User: The target is a Desulfosporosinus dinitrogenase iron-molybdenum cofactor biosynthesis domain-containing protein.

Target sequence: MAKKIAIPTNGEVLDAHFGRAAAFTVFEIEGQTARLVEVLSTVGLQHQHEGLANMFKNKGVEVLVCGGIGGGMINGLNAVGLQVVSGASGRVADVAQAYAEGKVVSTGSVCQHDHGHDHGHDHGHSCH

Starting nanobody, numbered sequentially: EVQLVESGGGLVQAGGSLRLSCVASGIIFIGGLMAWYRQPPGNERDWVATILDSMEAYADSVKGRFTVSRDNAKNTLYLQMNSLEPEDTATYYCWDNARNIWGQGTLVTVSS

Predicted starting complex, target first:
Amino acid sequence: MAKKIAIPTNGEVLDAHFGRAAAFTVFEIEGQTARLVEVLSTVGLQHQHEGLANMFKNKGVEVLVCGGIGGGMINGLNAVGLQVVSGASGRVADVAQAYAEGKVVSTGSVCQHDHGHDHGHDHGHSCH
Amino acid sequence: EVQLVESGGGLVQAGGSLRLSCVASGIIFIGGLMAWYRQPPGNERDWVATILDSMEAYADSVKGRFTVSRDNAKNTLYLQMNSLEPEDTATYYCWDNARNIWGQGTLVTVSS
């Protein structure tokens, strides 16, 4: 089963602020191997959550692997069927491969505050 | 100032080959994400090929015909284009992700 993941990218490292990343690298996961398959430019999509979600959906991206991300954004991406894995850092190639090997899990780097608005089945928090 | 300058474009007959170069000033290419895009006449800019570290990826329309590479000693990104088709006619652009900068482009015209 091939799965596509996207990683916000700045040069060769994961861009810690996915919403402002100029590009996302897309990897296809086959077994325990990640293969680079595309780059997605965000030109004209900055600060447009709907535009980013549509781009990911149109490219068949199933998972966003990122650093920090707000709870409202997670909810928006989940609503279009995108899974979010937060708390990742380091070189994009290493993150993609670690994901393929099952070594990347969401961590406490996502804010753990009591939240304002959250839908009733997800208690995630936003990070600023 | 950091600039990307493409060269190597021109007029070529279908089936021919060209090698495009993208020379960077003021930066050093070390492993980072760079890409080639192209803009056919009257159309949007399309992704062609990407290099990141030692990994490469290609648009389906160019797989097996185009090869991206880089020479860090010369600060140069290359696109080797083989088996060119009229549909490859476009202005080709080099892009550096880290600085989000584009070159001015080099025109490739493929005649039948």
């Amino acid at each position: 089963m091939a799965k596509k993941i996207a990683i916000p990218t700045n040069g060769e490292v994961l861009d810690a602020h996915f919403g402002r990343a100029a590009a996302f690298t897309v990897f296809e996961i086959e077994g325990q191997t990640a293969r680079l398959v595309e780059v997605l430019s965000t030109v004209g999509l900055q600060h447009q959550h709907e535009g980013l979600a549509n781009m990911f959906k149109n490219k068949g991206v199933e998972v966003l692997v990122c650093g920090g991300i707000g709870g409202g954004m997670i909810n928006g991406l989940n609503a279009v069927g995108l899974q979010v894995v937060s708390g990742a850092s380091g070189r994009v190639a290493d993150v993609a491969q670690a994901y393929a090997e099952g070594k990347v899990v969401s961590t406490g780097s996502v804010c753990q505050h009591d939240h304002g608005h959250d839908h009733g089945h997800d208690h995630g928090h936003s990070c600023h | 100032e950091v600039q990307l300058v493409e060269s190597g474009g021109g007029l070529v007959q279908a089936g021919g080959s060209l090698r495009l170069s993208c020379v960077a000033s003021g930066i050093i290419f070390i492993g980072g994400l760079m890409a080639w895009y192209r803009q056919p006449p009257g159309n949007e800019r399309d992704w062609v090929a990407t290099i990141l570290d030692s990994m490469e990826a290609y648009a389906d329309s160019v797989k097996g015909r185009f090869t991206v590479s880089r020479d860090n000693a010369k600060n140069t990104l290359y696109l080797q284009m083989n088996s060119l088709e009229p549909e490859d006619t476009a202005t080709y652009y080099c892009w550096d992700n880290a600085r989000n900068i584009w070159g001015q482009g080099t025109l490739v015209t493929v005649s039948s």

All structures and binding outcomes here are computed, not measured.

Would N97D make a stronger or weaker predicted binder?

Reply: Much weaker. The binder's Asn97, in CDR3, hydrogen-bonds to the backbone of target Thr9 and Gly11, while the variant has no reliable pose. Aspartate adds charge and cannot donate hydrogen bonds as the amide does, which probably explains the loss.

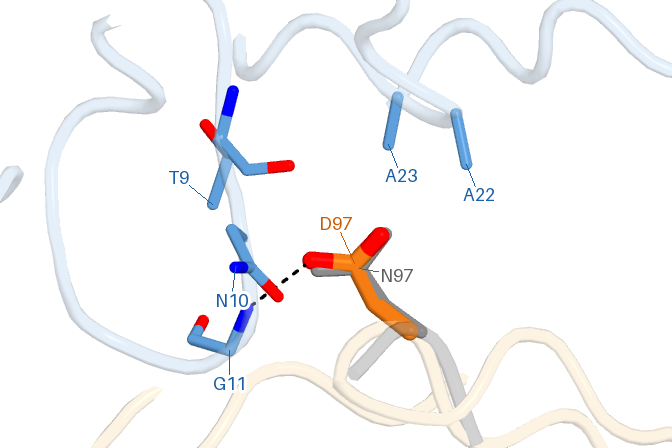
N97D near target Thr9 and Gly11, with the old side chain gray, the new orange and target residues blue. In every panel, a dashed line is a polar contact in that particular model; the description keeps to bonds found in a majority of the models.

User: Is G31A with L33G a predicted gain of binding?

Reply: No, a large loss. In CDR1, Gly31 grazes target Glu12, while Leu33 packs against target Thr9, Thr25 and Val39 and pairs its backbone with Gly11. The variant cannot be placed confidently. Removing leucine's bulk may leave a cavity, though neither swap is isolated.

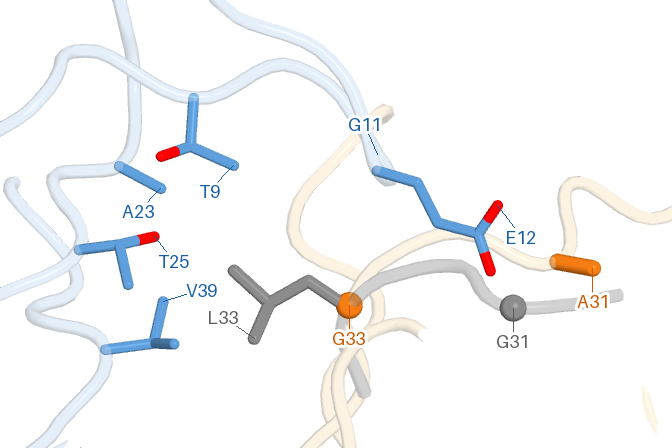
G31A and L33G near target Thr9, Glu12, Thr25 and Val39.

User: Is E56T predicted to be better, worse or the same?

Reply: Better, so it becomes the best design so far. Either residue at this CDR2 position only brushes target Leu36. Elsewhere, binder Leu52 stops packing against target Glu12, and binder Asp53 no longer sits near that like charge. Reduced repulsion may help indirectly.

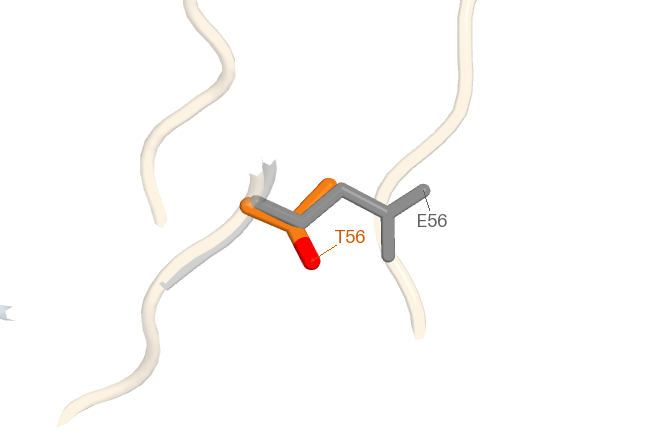
E56T, with no target residue close enough to draw.

User: Is predicted binding worse or better with L33I and Y58S?

Reply: Far worse, with no trustworthy pose. Isoleucine branches closer to the backbone than leucine and might fit poorly against target Thr9, Thr25 and Val39. Binder Tyr58 only skims target Val37 but could support CDR2, so either swap may be responsible.

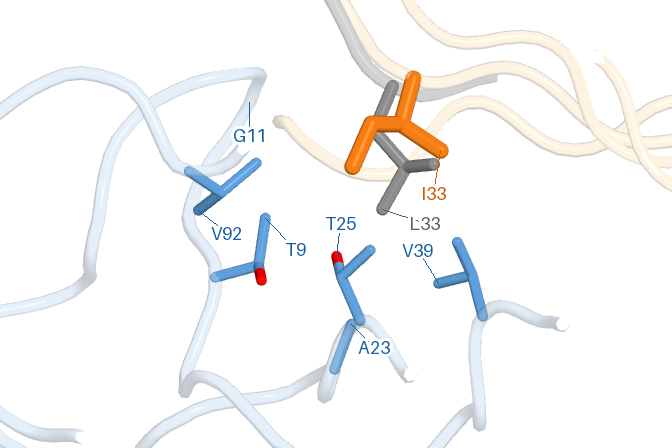
L33I near target Thr9, Thr25 and Val39.

User: Would G31S with G32S give a stronger or weaker predicted binder?

Reply: Neither; it is comparable and is not kept. Both glycines make only glancing contact. Ser31 now hydrogen-bonds to target Glu12, and Ser32 rests against target Gly11. Small polar residues seem tolerated here, but the added contacts bring no clear benefit.

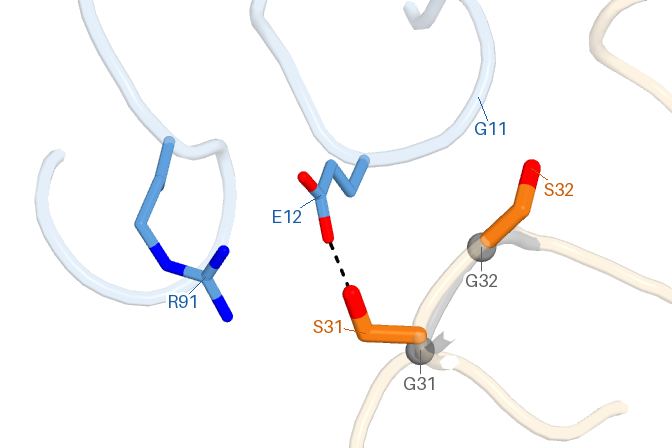
G31S and G32S near target Gly11 and Glu12.

User: Do Y58S, N97M and A98L together gain binding in the predictions?

Reply: No, they lose heavily and leave no dependable pose. Methionine cannot reproduce Asn97's hydrogen bonds to the target backbone, consistent with the aspartate result. Losing the binder's Tyr58 ring or enlarging its Ala98, which brushes target Asn10 and Gly11, could also contribute.

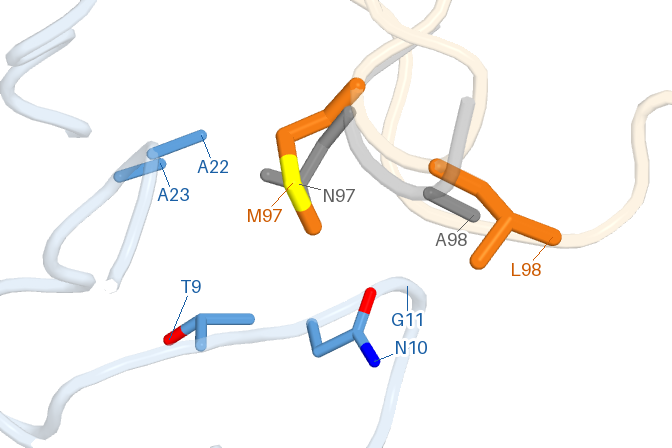
N97M and A98L near target Thr9, Asn10 and Gly11.

User: Is the design with T50W, L52N and A98L expected to be better, worse or the same?

Reply: Much worse. In CDR2, Thr50 lies against target Val39 and Leu52 against target Val92. Tryptophan may crowd the first site, asparagine makes the second polar, and leucine adds bulk at binder position 98. The pose is uncertain and the effects cannot be separated.

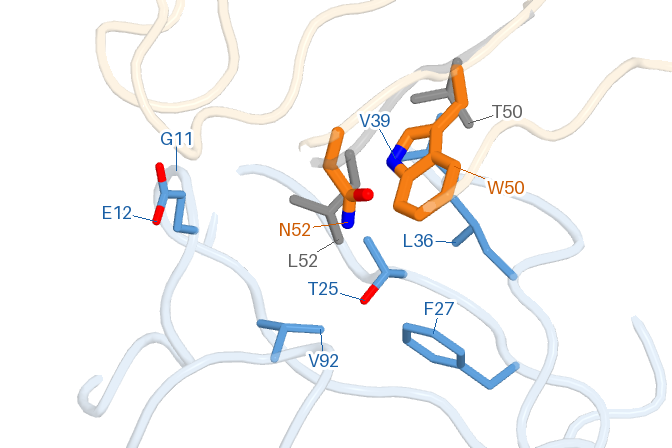
T50W and L52N laid onto the earlier design's pose, near target Val39 and Val92.

User: Is modelled binding worse or better with A35T and L52F?

Reply: Worse. Binder position 35 still just grazes target Val39. Phe52 extends leucine's contact with target Val92 to Glu12, Arg91 and Ala93. The binder's Tyr37 gains hydrogen bonds to the target backbone, and its Trp47 reaches target Val37. However, binder Leu33 loses target Thr9, Thr25 and its Gly11 backbone bond, suggesting a shift that sacrifices more valuable contacts.

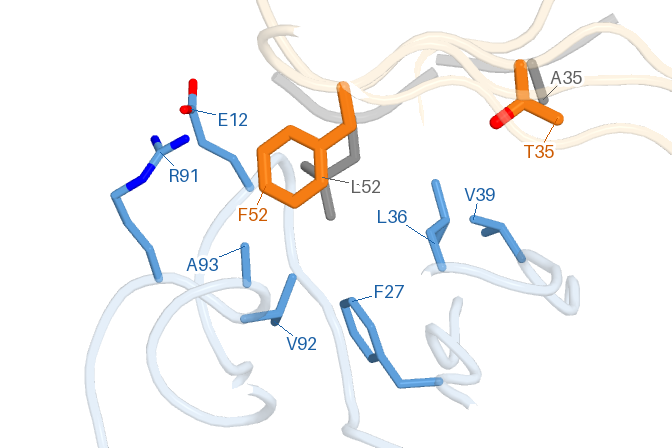
A35T and L52F near target Val39, Arg91 and Val92.

User: Would G31D make the predicted binding stronger or weaker?

Reply: Neither, so it is set aside. Where glycine grazes target Glu12, aspartate packs against it and forms a salt bridge with target Arg91. The neighboring like charge may offset that attraction.

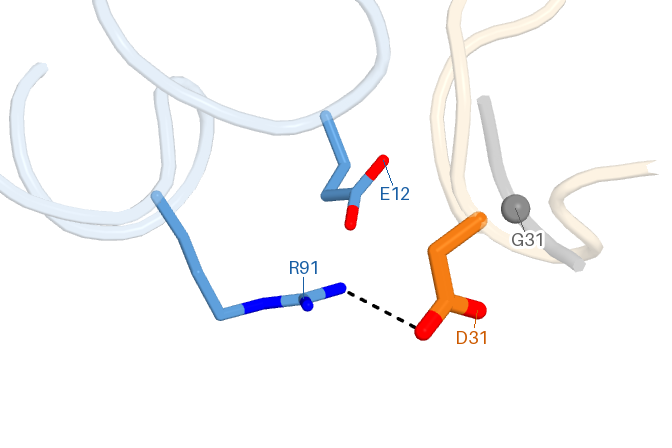
G31D near target Glu12 and Arg91.

User: Should D53S, A57E and A98K together count as a predicted gain?

Reply: No, a steep loss, without a credible pose. Serine gives up Asp53's salt bridge to target Arg91. Glutamate puts charge where Ala57 meets the hydrophobic target residues Leu36 and Val37, and lysine adds length and charge near target Asn10. Any could hurt.

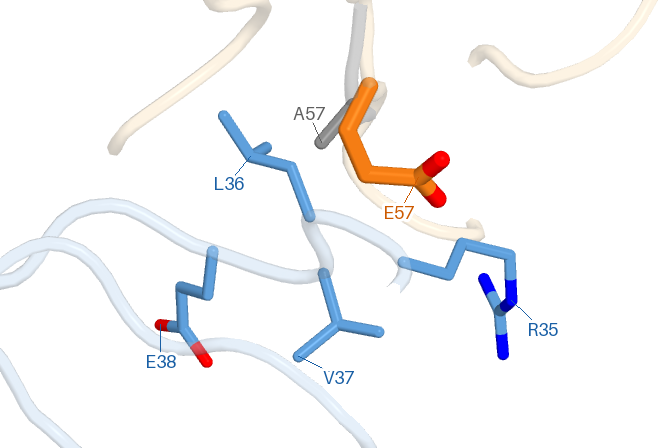
A57E near target Leu36 and Val37.

User: Against the best design so far, is F29S with I30P and G31D predicted to be better, worse or the same?

Reply: Better, and all three CDR1 swaps carry forward. Phe29 has no lasting target contact, whereas Ser29 hydrogen-bonds to target Glu12. Pro30 gives up isoleucine's faint touch on Glu12. Asp31 packs against target Glu12 and Arg91, forming a salt bridge with the latter, while binder Thr50 loses target Val39. Since G31D alone is neutral, its neighbors seem to matter, perhaps by shaping the loop.

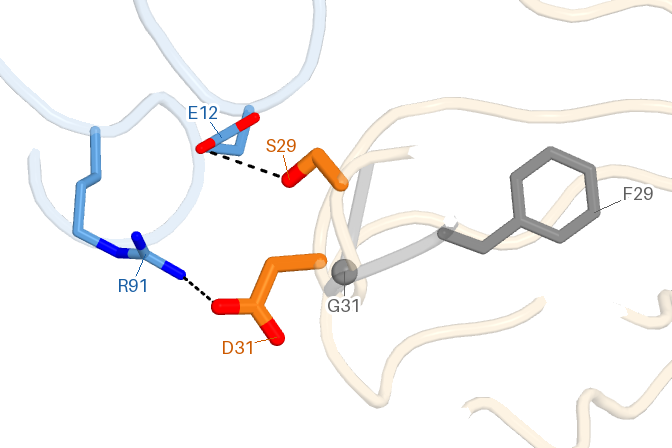
F29S and G31D near target Glu12 and Arg91.

User: Is binding expected to be worse or better with S29A?

Reply: Neither, and serine stays. Alanine loses the hydrogen bond and only brushes target Glu12, so that bond is unlikely to explain the preceding gain.

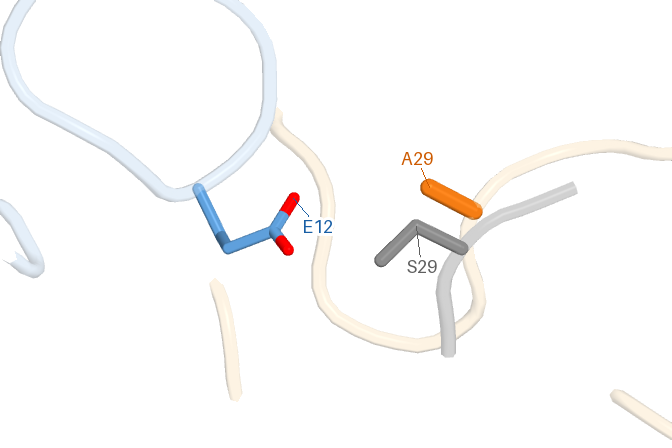
S29A near target Glu12.

User: Would S29H, L33F and A98L together give a stronger or weaker modelled binder?

Reply: Far weaker, with no reliable placement. Histidine replaces the serine bonded to target Glu12, and leucine again enlarges binder position 98. Phenylalanine may be too bulky for Leu33's niche between target Thr9, Thr25 and Val39, though the blame cannot be assigned.

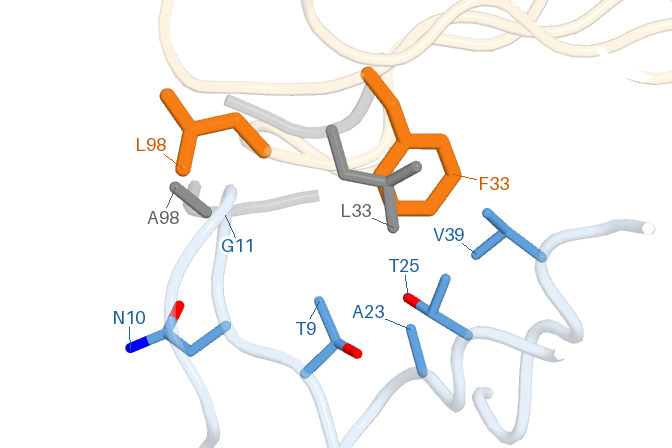
L33F and A98L near target Thr9, Asn10, Thr25 and Val39.

User: Does G32F with L52R and D53Q gain predicted binding?

Reply: No, it drops sharply and the pose is uncertain. A ring replaces the glycine skimming target Gly11 and Glu12. Arginine replaces the leucine now against target Glu12, Thr25 and Val92, and glutamine removes the charge paired with target Arg91. Crowding and mismatched charge are both plausible.

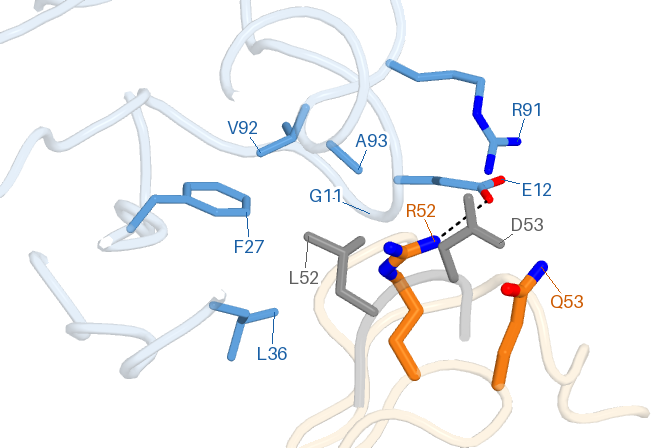
L52R and D53Q near target Glu12, Arg91 and Val92.

User: Is T50I with D53E computed to be better, worse or the same?

Reply: Better, and both are kept. Thr50 by now packs only against target Leu36, while Ile50 also reaches Glu38 and Val39. Glu53 preserves aspartate's salt bridge to target Arg91. Fuller hydrophobic packing is a likely reason, although the longer acid may contribute.

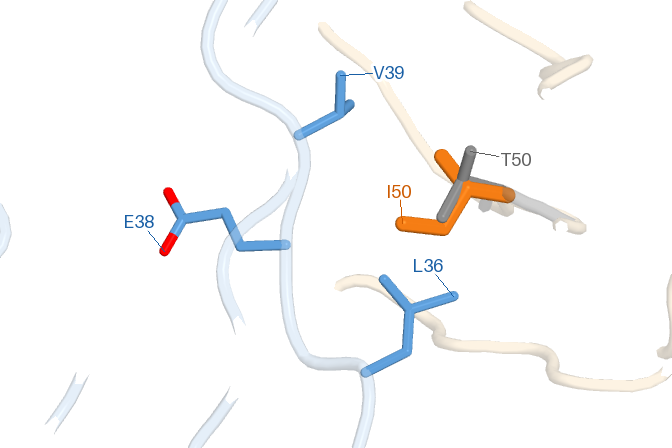
T50I near target Leu36, Glu38 and Val39.

User: Is predicted binding worse or better with T56I?

Reply: Essentially unchanged, so threonine stays. Both residues just graze target Leu36, and a new contact between binder Trp95 and target Val39 brings no clear gain. Either uncharged side chain seems acceptable here.

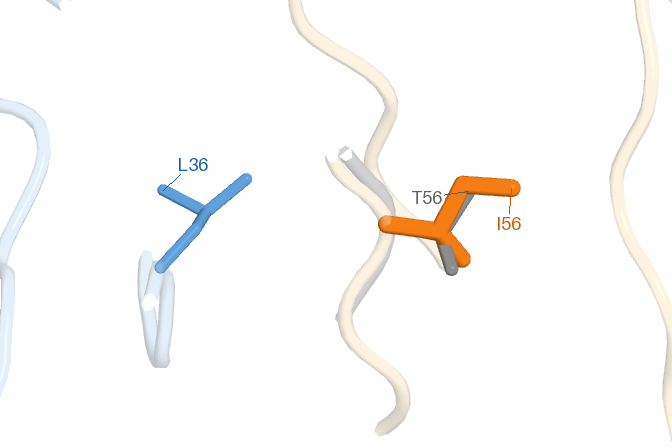
T56I near target Leu36.

User: Which design is best overall?

Reply: The one carrying F29S, I30P, G31D, T50I, D53E and E56T. It is predicted to bind far better than the start, with a confidently modelled interface.

Its sequence: EVQLVESGGGLVQAGGSLRLSCVASGIISPDGLMAWYRQPPGNERDWVAIILESMTAYADSVKGRFTVSRDNAKNTLYLQMNSLEPEDTATYYCWDNARNIWGQGTLVTVSS

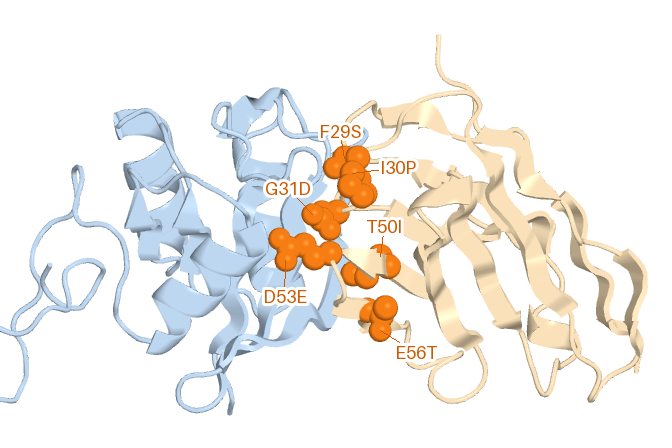
The final complex, target pale blue and binder pale orange, with side chains that differ from the start as orange spheres.

User: What does this target want from a binder?

Reply: The predictions favor hydrophobic side chains fitted to its strands and nearby helix. Binder Leu33 covers target Thr9 and Thr25, and binder Trp47 and Ile50 cover Glu38 and Val39. Binder Leu52 meets target Val92, while binder Met55 and Ala57 span target Phe27, Leu36, Val37 and Ala93. Binder Trp95 rests on target Ala23. Positions 47, 55 and 95 are never varied, so their importance is inferred from contacts.

The favored polar contacts are binder Asn97's bonds to the backbone of target Thr9 and Gly11, Leu33's backbone bond to Gly11, and acids at binder positions 31 and 53 facing target Arg91, though Asp31 alone adds no clear benefit. Serine or alanine serves at binder position 29.

The clearest things to avoid are aspartate at binder position 97 and, less severely, glutamate at 56. Designs that replace Leu33 or Leu52, remove the acid at 53 or enlarge Ala98 also fare worse in the predictions, but always alongside other swaps, so those warnings are less certain.